Biochemist: The target is a terminase from Comamonadaceae, possibly one domain of it. Terminases are best known for packaging DNA into phage capsids. The binder is a nanobody of 115 residues, numbered sequentially along the chain.

Target sequence: MMNSPFMQHMARVSAEREAITSGGGPMSGSAYEMVLAQLYEHTQTLKAIQSVERKVEVKRGMLADYSAYLEGVLAADTGAADQVVTTLMVWHIDAASYDTALQLADYIVRHKLSLPDRFERNVATLLVEEFGEAALKGRMEPGEAGLILAKVAEMTDPLDAHDQARAKLYKAMGYALADRLQDAESDYKTLSLEQAQGAHALLTRALELHAQIGVKKDLERLERRVKELTPPDPST

Starting nanobody: EVQLVESGGGLVQTGDSLRLSCAASGSDAVFLSAAWFRQAPGKQRELVARVFIFGSQKYADFAKVRFTISRDTAKQTVYLQMSSLRPEDTAVYYCAVGWFGRLYWGQGTQVTVSS

Folding the sequences together gives this model.
């Protein structure tokens, strides 16, 4: 679909005005209804695709169609209940568009918006699980993962999430700190004391939340590294 | 048990600098975040600066230019470097550290900036 700069500006302005008019209530208006109809059609298109890889590629091509609308809603910052915003947050995660996903997540969390019922998880559980999984599966650039995951942890730390899902986030954060995301075969022998202690704390917490998270060997290696870097205490 | 001890406060003049320190003692726990807050008489406690385990930092608007937070992990110490101090900066400054949904607070250190 071709969108002129003028059409994009008008879409943004209309979305902003409708969000202001809706206030903290349900999102409403003709711009919202048009974008919601587009969301329905795109959802049907995606449901017809069997390949996960192809679905992600098609989804990535769809994101630009929502940019002006999302910009307008974010600018208004009113927290109107909005199925487009919540769905597009998830689609941006799936498409590895993490900067936009984090902006939408911040908006959703600050305004306590709920995900559509079809996702069957609360926002906090979805965030910790999907970002954690993305990092662990190598979908994040290793040099950026630590910052992305730290932002997710900050926003979700006070929130209630399923233990198994949060364990994925802590595992991913520990691996990011320990440079494990870019080196799956790491023996941790190059880590600083800060990296080793921080990773050990994060992976220990992940194991406490989910015994099957698969970090016991990592913890043993990190413990050895900490001992290598910590002189014996002569006072003990 | 984790204990936080702030130091470095005192009476200074407008334009002076101070460096606040917060030493963590106790267990070998690693903190996900460390922060400085302040509370002036009759006002709510407010964030001054925070640093996260991966090094990202957040500052209140009044602090962005004049204050710098840092940490020394080897010494388990968090610092707040304050420069160009103003009478409006007069407050009790509190160190706080966050770990897995818990927030631990120090007892506070007084900073008084005279005109």

What does the site look like?

Structural biologist: It is almost entirely helical. Ala150, Leu177, Ala201 and Leu202 offer greasy surface, Tyr170 adds an aromatic ring, and Glu154, Asp157 and Glu194 bring negative charge. The structures and binding effects discussed here are all computed; none is a laboratory measurement.

In the starting model, binder Phe54 in CDR2 fills a pocket lined by target Gly146, Met173, Ala176 and Leu177. Binder Phe100 in CDR3 sits against Tyr170, Leu202 and Arg205.

Biochemist: Start with CDR3. Tag the p.Phe100Asp mutant: better, worse or tie?

Structural biologist: Worse, by prediction. The baseline Phe100 covers target Tyr170, Leu202 and Arg205 with its ring. With Asp100 the model no longer settles on a trustworthy placement, so there are no new contacts to read. A likely reason is that a small, charged side chain cannot replace an aromatic one against Tyr170 and Leu202. The starting design remains the baseline.

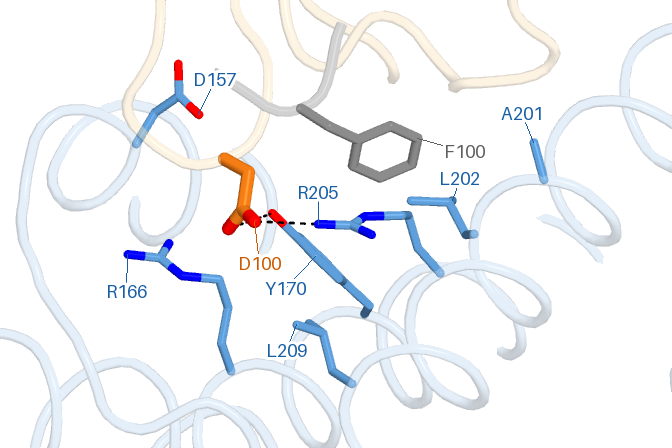
Close-up of p.Phe100Asp, with the old side chain in gray, the new one in orange and target residues Asp157, Arg166, Tyr170, Ala201, Leu202, Arg205 and Leu209 in blue. Only one of the repeated predictions is pictured each time, with dashes for its possible hydrogen bonds; the text counts only contacts that most of the models share.

Biochemist: Now CDR2. How does p.Phe52Trp alter the way the binder recognises the target?

Structural biologist: Predicted recognition is essentially unchanged. Phe52 rests on target Glu154 alone. Trp52 reaches Ala150 and Ala153 as well and hydrogen-bonds to Glu154, while binder Arg71 gains a salt bridge with Glu194. On paper that is a richer interface, yet the contacts don't explain why it brings no predicted gain. The baseline keeps Phe52.

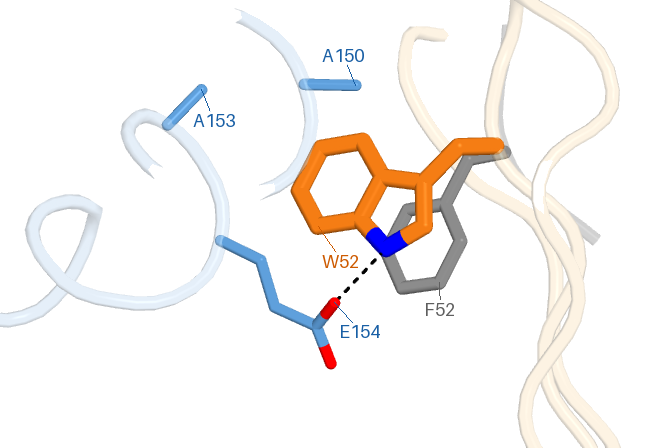
Close-up of p.Phe52Trp beside target residues Ala150, Ala153 and Glu154.

Biochemist: In CDR1, how does the p.Leu32Val mutant stack up against the baseline on binding?

Structural biologist: Behind it, in the predictions. Leu32 touches target Leu202, one greasy side chain against another. Val32 is still greasy but shorter, and the model again finds no placement it can trust. Lost reach is a plausible cause, though without a reliable pose it can't be checked. Leu32 stays.

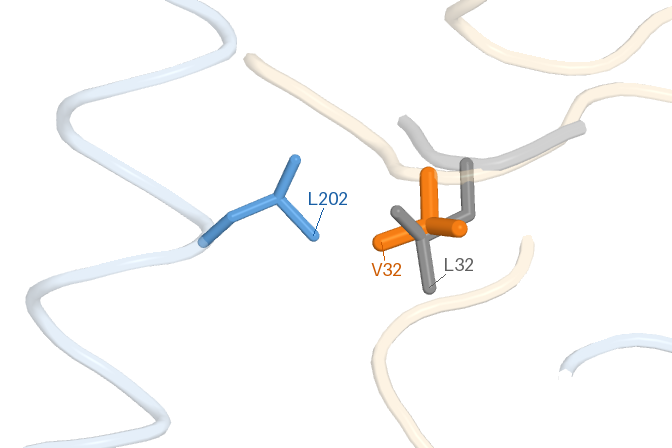
Close-up of p.Leu32Val beside target residue Leu202.

Biochemist: Back to position 52. Up, down or flat: what does p.Phe52Leu do to binding?

Structural biologist: Up, according to the model. Where Phe52 meets only Glu154, Leu52 lies against Ala150, Lys151 and Glu154, and binder Phe54 picks up Leu147. There are losses too: Ile53 lets go of Leu177, and the Gly101 backbone gives up its hydrogen bond to Asp157. The compact aliphatic side chain probably suits this stretch of helix better than the flat ring. Leu52 is carried forward into the baseline.

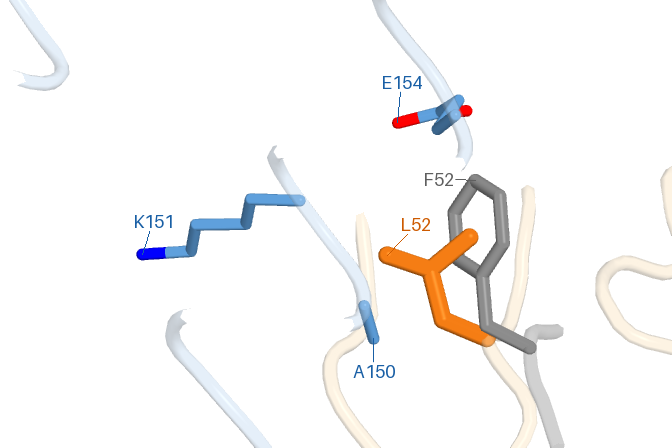
Close-up of p.Phe52Leu beside target residues Ala150, Lys151 and Glu154.

Biochemist: Gly98, in CDR3, has no steady contact with the target. Tag the p.Gly98Arg mutant: better, worse or tie?

Structural biologist: Far better, as predicted. Arg98 forms salt bridges with target Glu154 and Asp157 and also lies against Asp157. Around it, binder Ser33 gains a hydrogen bond to Glu154, and the Gly101 backbone regains its bond to Asp157. Val30 loses Gln197 and Phe100 loses Ala201. The simplest inference is charge: a positive side chain now faces two acidic residues that glycine could not engage. Arg98 joins Leu52 in the baseline.

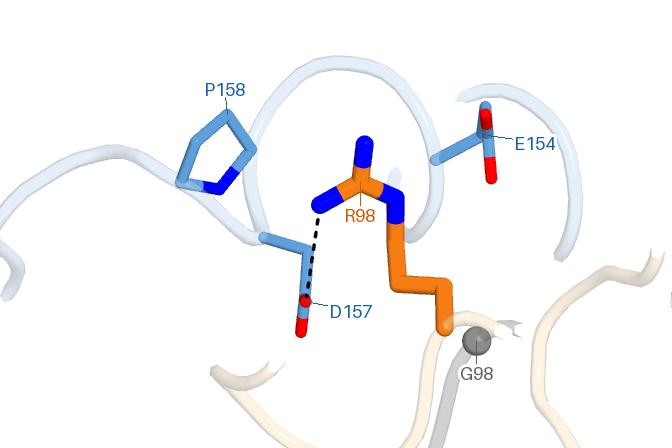
Close-up of p.Gly98Arg beside target residues Glu154, Asp157 and Pro158.

Biochemist: Ser56, at the far side of CDR2, only grazes Leu147 and Lys151. How does p.Ser56Leu alter recognition of the target?

Structural biologist: Recognition worsens in the prediction. Leu56 does settle against Lys151, but elsewhere Phe54 loses Leu147 and Arg98 loses its salt bridge with Glu154. The new greasy contact, made with a charged residue, probably doesn't repay those losses. Ser56 stays in the baseline.

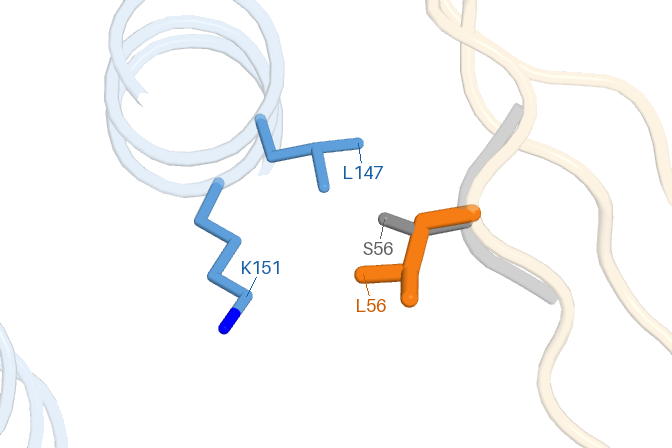
Close-up of p.Ser56Leu beside target residues Leu147 and Lys151.

Biochemist: Same position, polar this time. How does the p.Ser56Asn mutant compare with the baseline on binding?

Structural biologist: Ahead of it, the model suggests. Where Ser56 makes only glancing contact, the Asn56 side chain hydrogen-bonds to the backbone of target Leu147 and lies against that residue. Asn is polar like Ser but longer, which may be what lets it make this bond. The baseline now carries Leu52, Arg98 and Asn56.

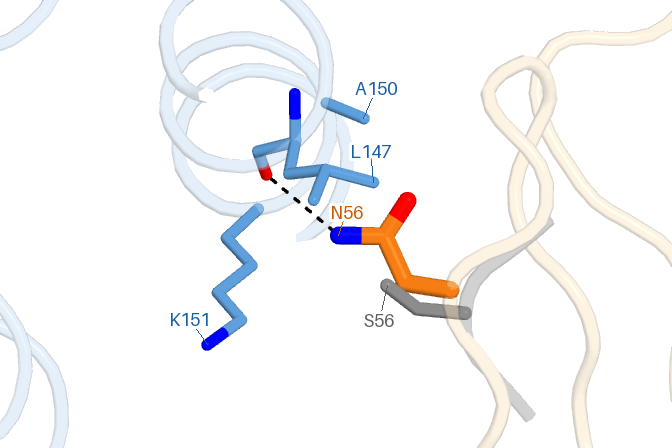
Close-up of p.Ser56Asn beside target residues Leu147, Ala150 and Lys151.

Biochemist: With those three in place, does p.Leu52Gln send binding up, down or flat?

Structural biologist: Down, by prediction. Gln52 gains hydrogen bonds to the Ala150 backbone and to Glu154, and binder Arg71 gains a salt bridge with Glu194. But position 52 no longer touches Lys151, Phe54 loses Leu147 and Ala150, and Asn56 loses its bond to the Leu147 backbone. The polar side chain seems to cost more in its neighbours' contacts than it earns itself. Leu52 stays.

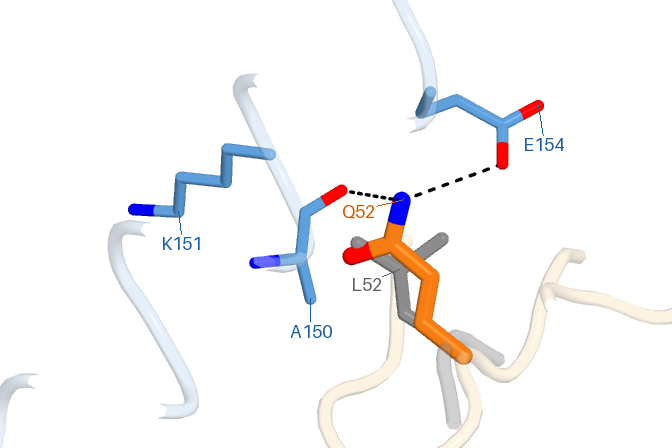
Close-up of p.Leu52Gln beside target residues Ala150, Lys151 and Glu154.

Biochemist: And a greasy replacement there? Tag p.Leu52Ile: better, worse or tie.

Structural biologist: Far worse, in the model's estimate. Leu52 rests on Ala150, Lys151 and Glu154; Ile52 merely grazes Leu147 and Ala150. Ile53 gains Leu177, but Val30 loses Gly198, Ser33 loses its hydrogen bond to Glu154, and Arg50 no longer lies against Glu154. Leu and Ile are about equally greasy, so the difference presumably lies in shape: Ile branches closer to the backbone. The baseline keeps Leu52.

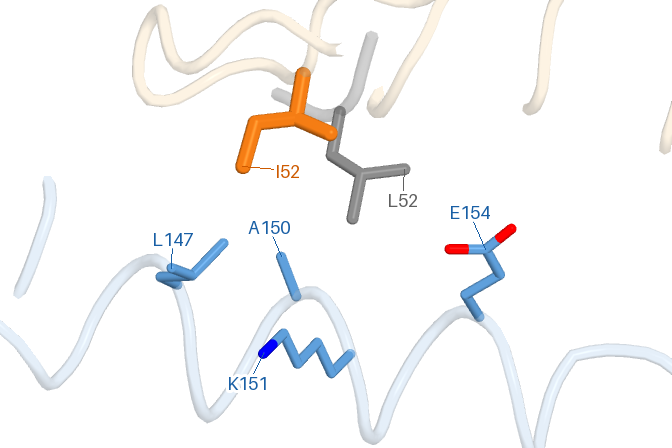
Close-up of p.Leu52Ile beside target residues Leu147, Ala150, Lys151 and Glu154.

Biochemist: Next door, how does p.Ile53Leu change recognition?

Structural biologist: It is predicted to leave it about the same. Ile53 has only light contact with Ala150, Met173 and Leu202, whereas Leu53 sits more firmly on Leu202. Swapping one aliphatic side chain for another of equal size at a lightly used position plausibly changes little. Ile53 stays.

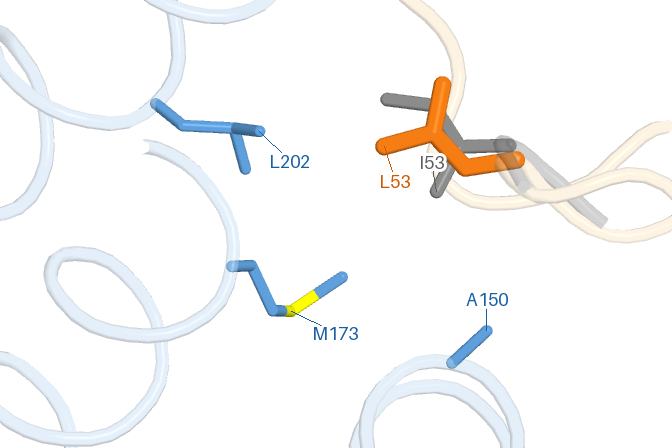
Close-up of p.Ile53Leu beside target residues Ala150, Met173 and Leu202.

Biochemist: Trp99 is a large CDR3 residue with no steady target contact. Where does the p.Trp99Ala mutant stand against the baseline?

Structural biologist: Roughly level, as modelled. Ala99 makes no steady contact either, and the one gain is binder Leu32 touching Asp157. A side chain that isn't engaging the target can apparently be trimmed without much predicted effect on binding. The baseline is unchanged.

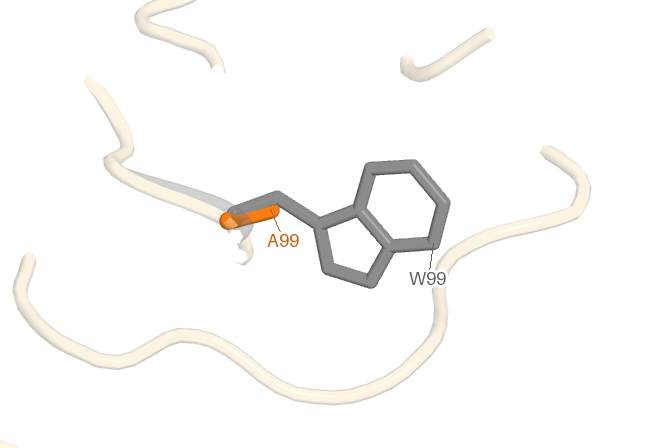
Close-up of p.Trp99Ala, with no target residue close enough to be drawn.

Biochemist: At the edge of CDR1, does p.Val30Ile move binding up, down or flat?

Structural biologist: Flat, the prediction says. Val30 touches Gln197, Gly198 and Ala201; Ile30 keeps only Gly198. The extra bulk wins no new contact, and why the narrower footprint isn't penalised is not clear from the model. Val30 stays.

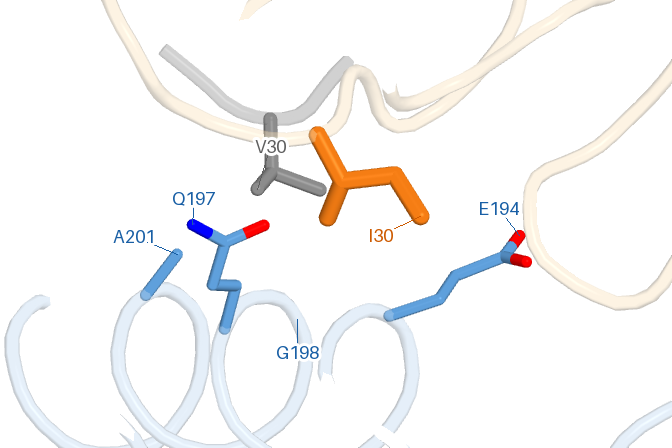
Close-up of p.Val30Ile beside target residues Glu194, Gln197, Gly198 and Ala201.

Biochemist: Ala34 is in CDR1 but has no steady target contact. Tag p.Ala34Ser: better, worse or tie?

Structural biologist: A tie, by prediction. Ser34 doesn't reach the target either, and no other contact shifts. A small side chain replaces another small one away from the interface, so little change is unsurprising. Ala34 stays.

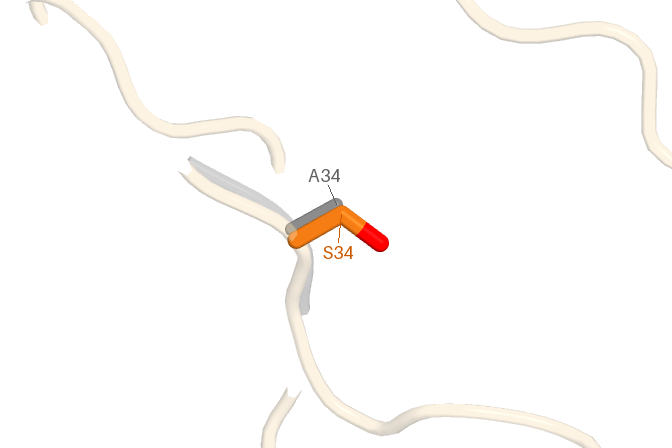
Close-up of p.Ala34Ser, with no target residue close enough to be drawn.

Biochemist: Return to position 56. How does p.Asn56Asp alter recognition?

Structural biologist: Recognition becomes far worse in the prediction. Asn56 bonds to the Leu147 backbone; Asp56 only grazes Leu147 and Lys151. Ser33 also loses its hydrogen bond to Glu154, and Arg98 its salt bridge with the same residue. Asp is nearly the same size as Asn, so the added negative charge is the likely culprit, even with Lys151 nearby. Asn56 stays.

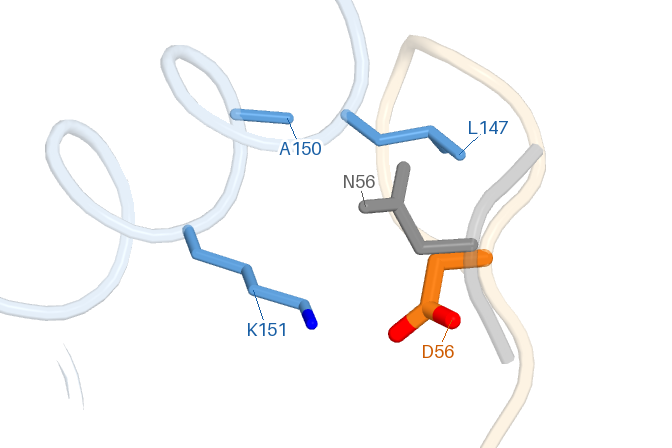
Close-up of p.Asn56Asp beside target residues Leu147, Ala150 and Lys151.

Biochemist: Position 32 again, now with a larger side chain. How does p.Leu32Phe compare with the baseline on binding?

Structural biologist: About level with it, in the predictions. Leu32 lightly touches Asp157, Tyr170, Met173 and Leu202. Phe32 presses on all four and adds Ala153, while Ile53 gains Ala150, and Trp99 and Phe100 both gain Ala201. Only Val30's contact with Ala201 is lost. The contacts don't say why so much added surface yields no predicted gain. Leu32 stays.

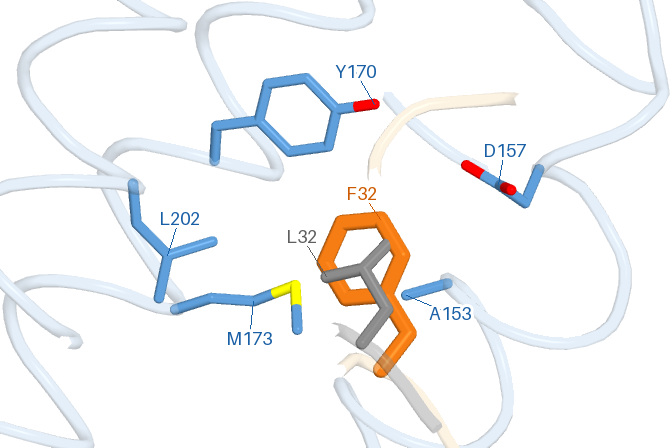
Close-up of p.Leu32Phe beside target residues Ala153, Asp157, Tyr170, Met173 and Leu202.

Biochemist: So which design comes out on top?

Structural biologist: The one carrying p.Phe52Leu, p.Gly98Arg and p.Ser56Asn, predicted to bind far better than the start.

Final nanobody: EVQLVESGGGLVQTGDSLRLSCAASGSDAVFLSAAWFRQAPGKQRELVARVLIFGNQKYADFAKVRFTISRDTAKQTVYLQMSSLRPEDTAVYYCAVRWFGRLYWGQGTQVTVSS

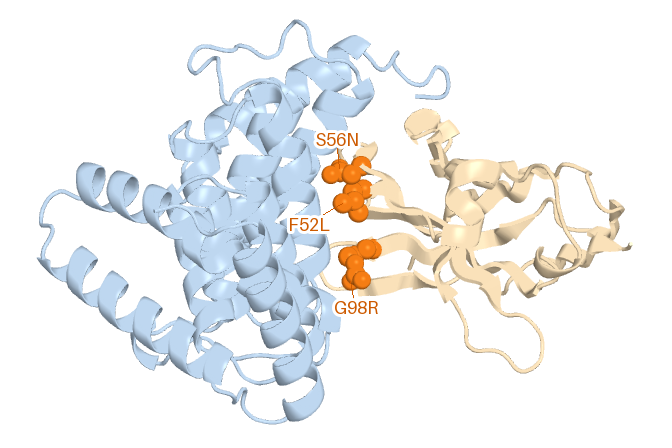
The whole final complex, with the target in pale blue, the binder in pale orange and the side chains that differ from the start as orange spheres.

Biochemist: What does this target want from a binder?

Structural biologist: The predictions favor positive charge facing Glu154 and Asp157. Arg98 meets both, Arg50 also pairs with Glu154, and Ser33 adds a hydrogen bond there.

Position 52 favors Leu: Phe and Trp look weaker, and Gln and Ile each cost predicted binding. Position 56 favors a neutral polar side chain long enough to reach the Leu147 backbone, so Asn; avoid Leu and especially Asp.

Keep an aromatic at 100, where Asp fares poorly, and keep Phe54 in its pocket, though no mutation tests it directly. At 32, Leu and Phe look equivalent, while Val looks too short, a verdict reached before the other changes were in place. Positions 30, 34, 53 and 99 tolerate the single swap tried at each.

The broader lesson is to check the neighbours: several mutations gain a contact of their own while loosening others, and extra contacts alone don't guarantee better predicted binding.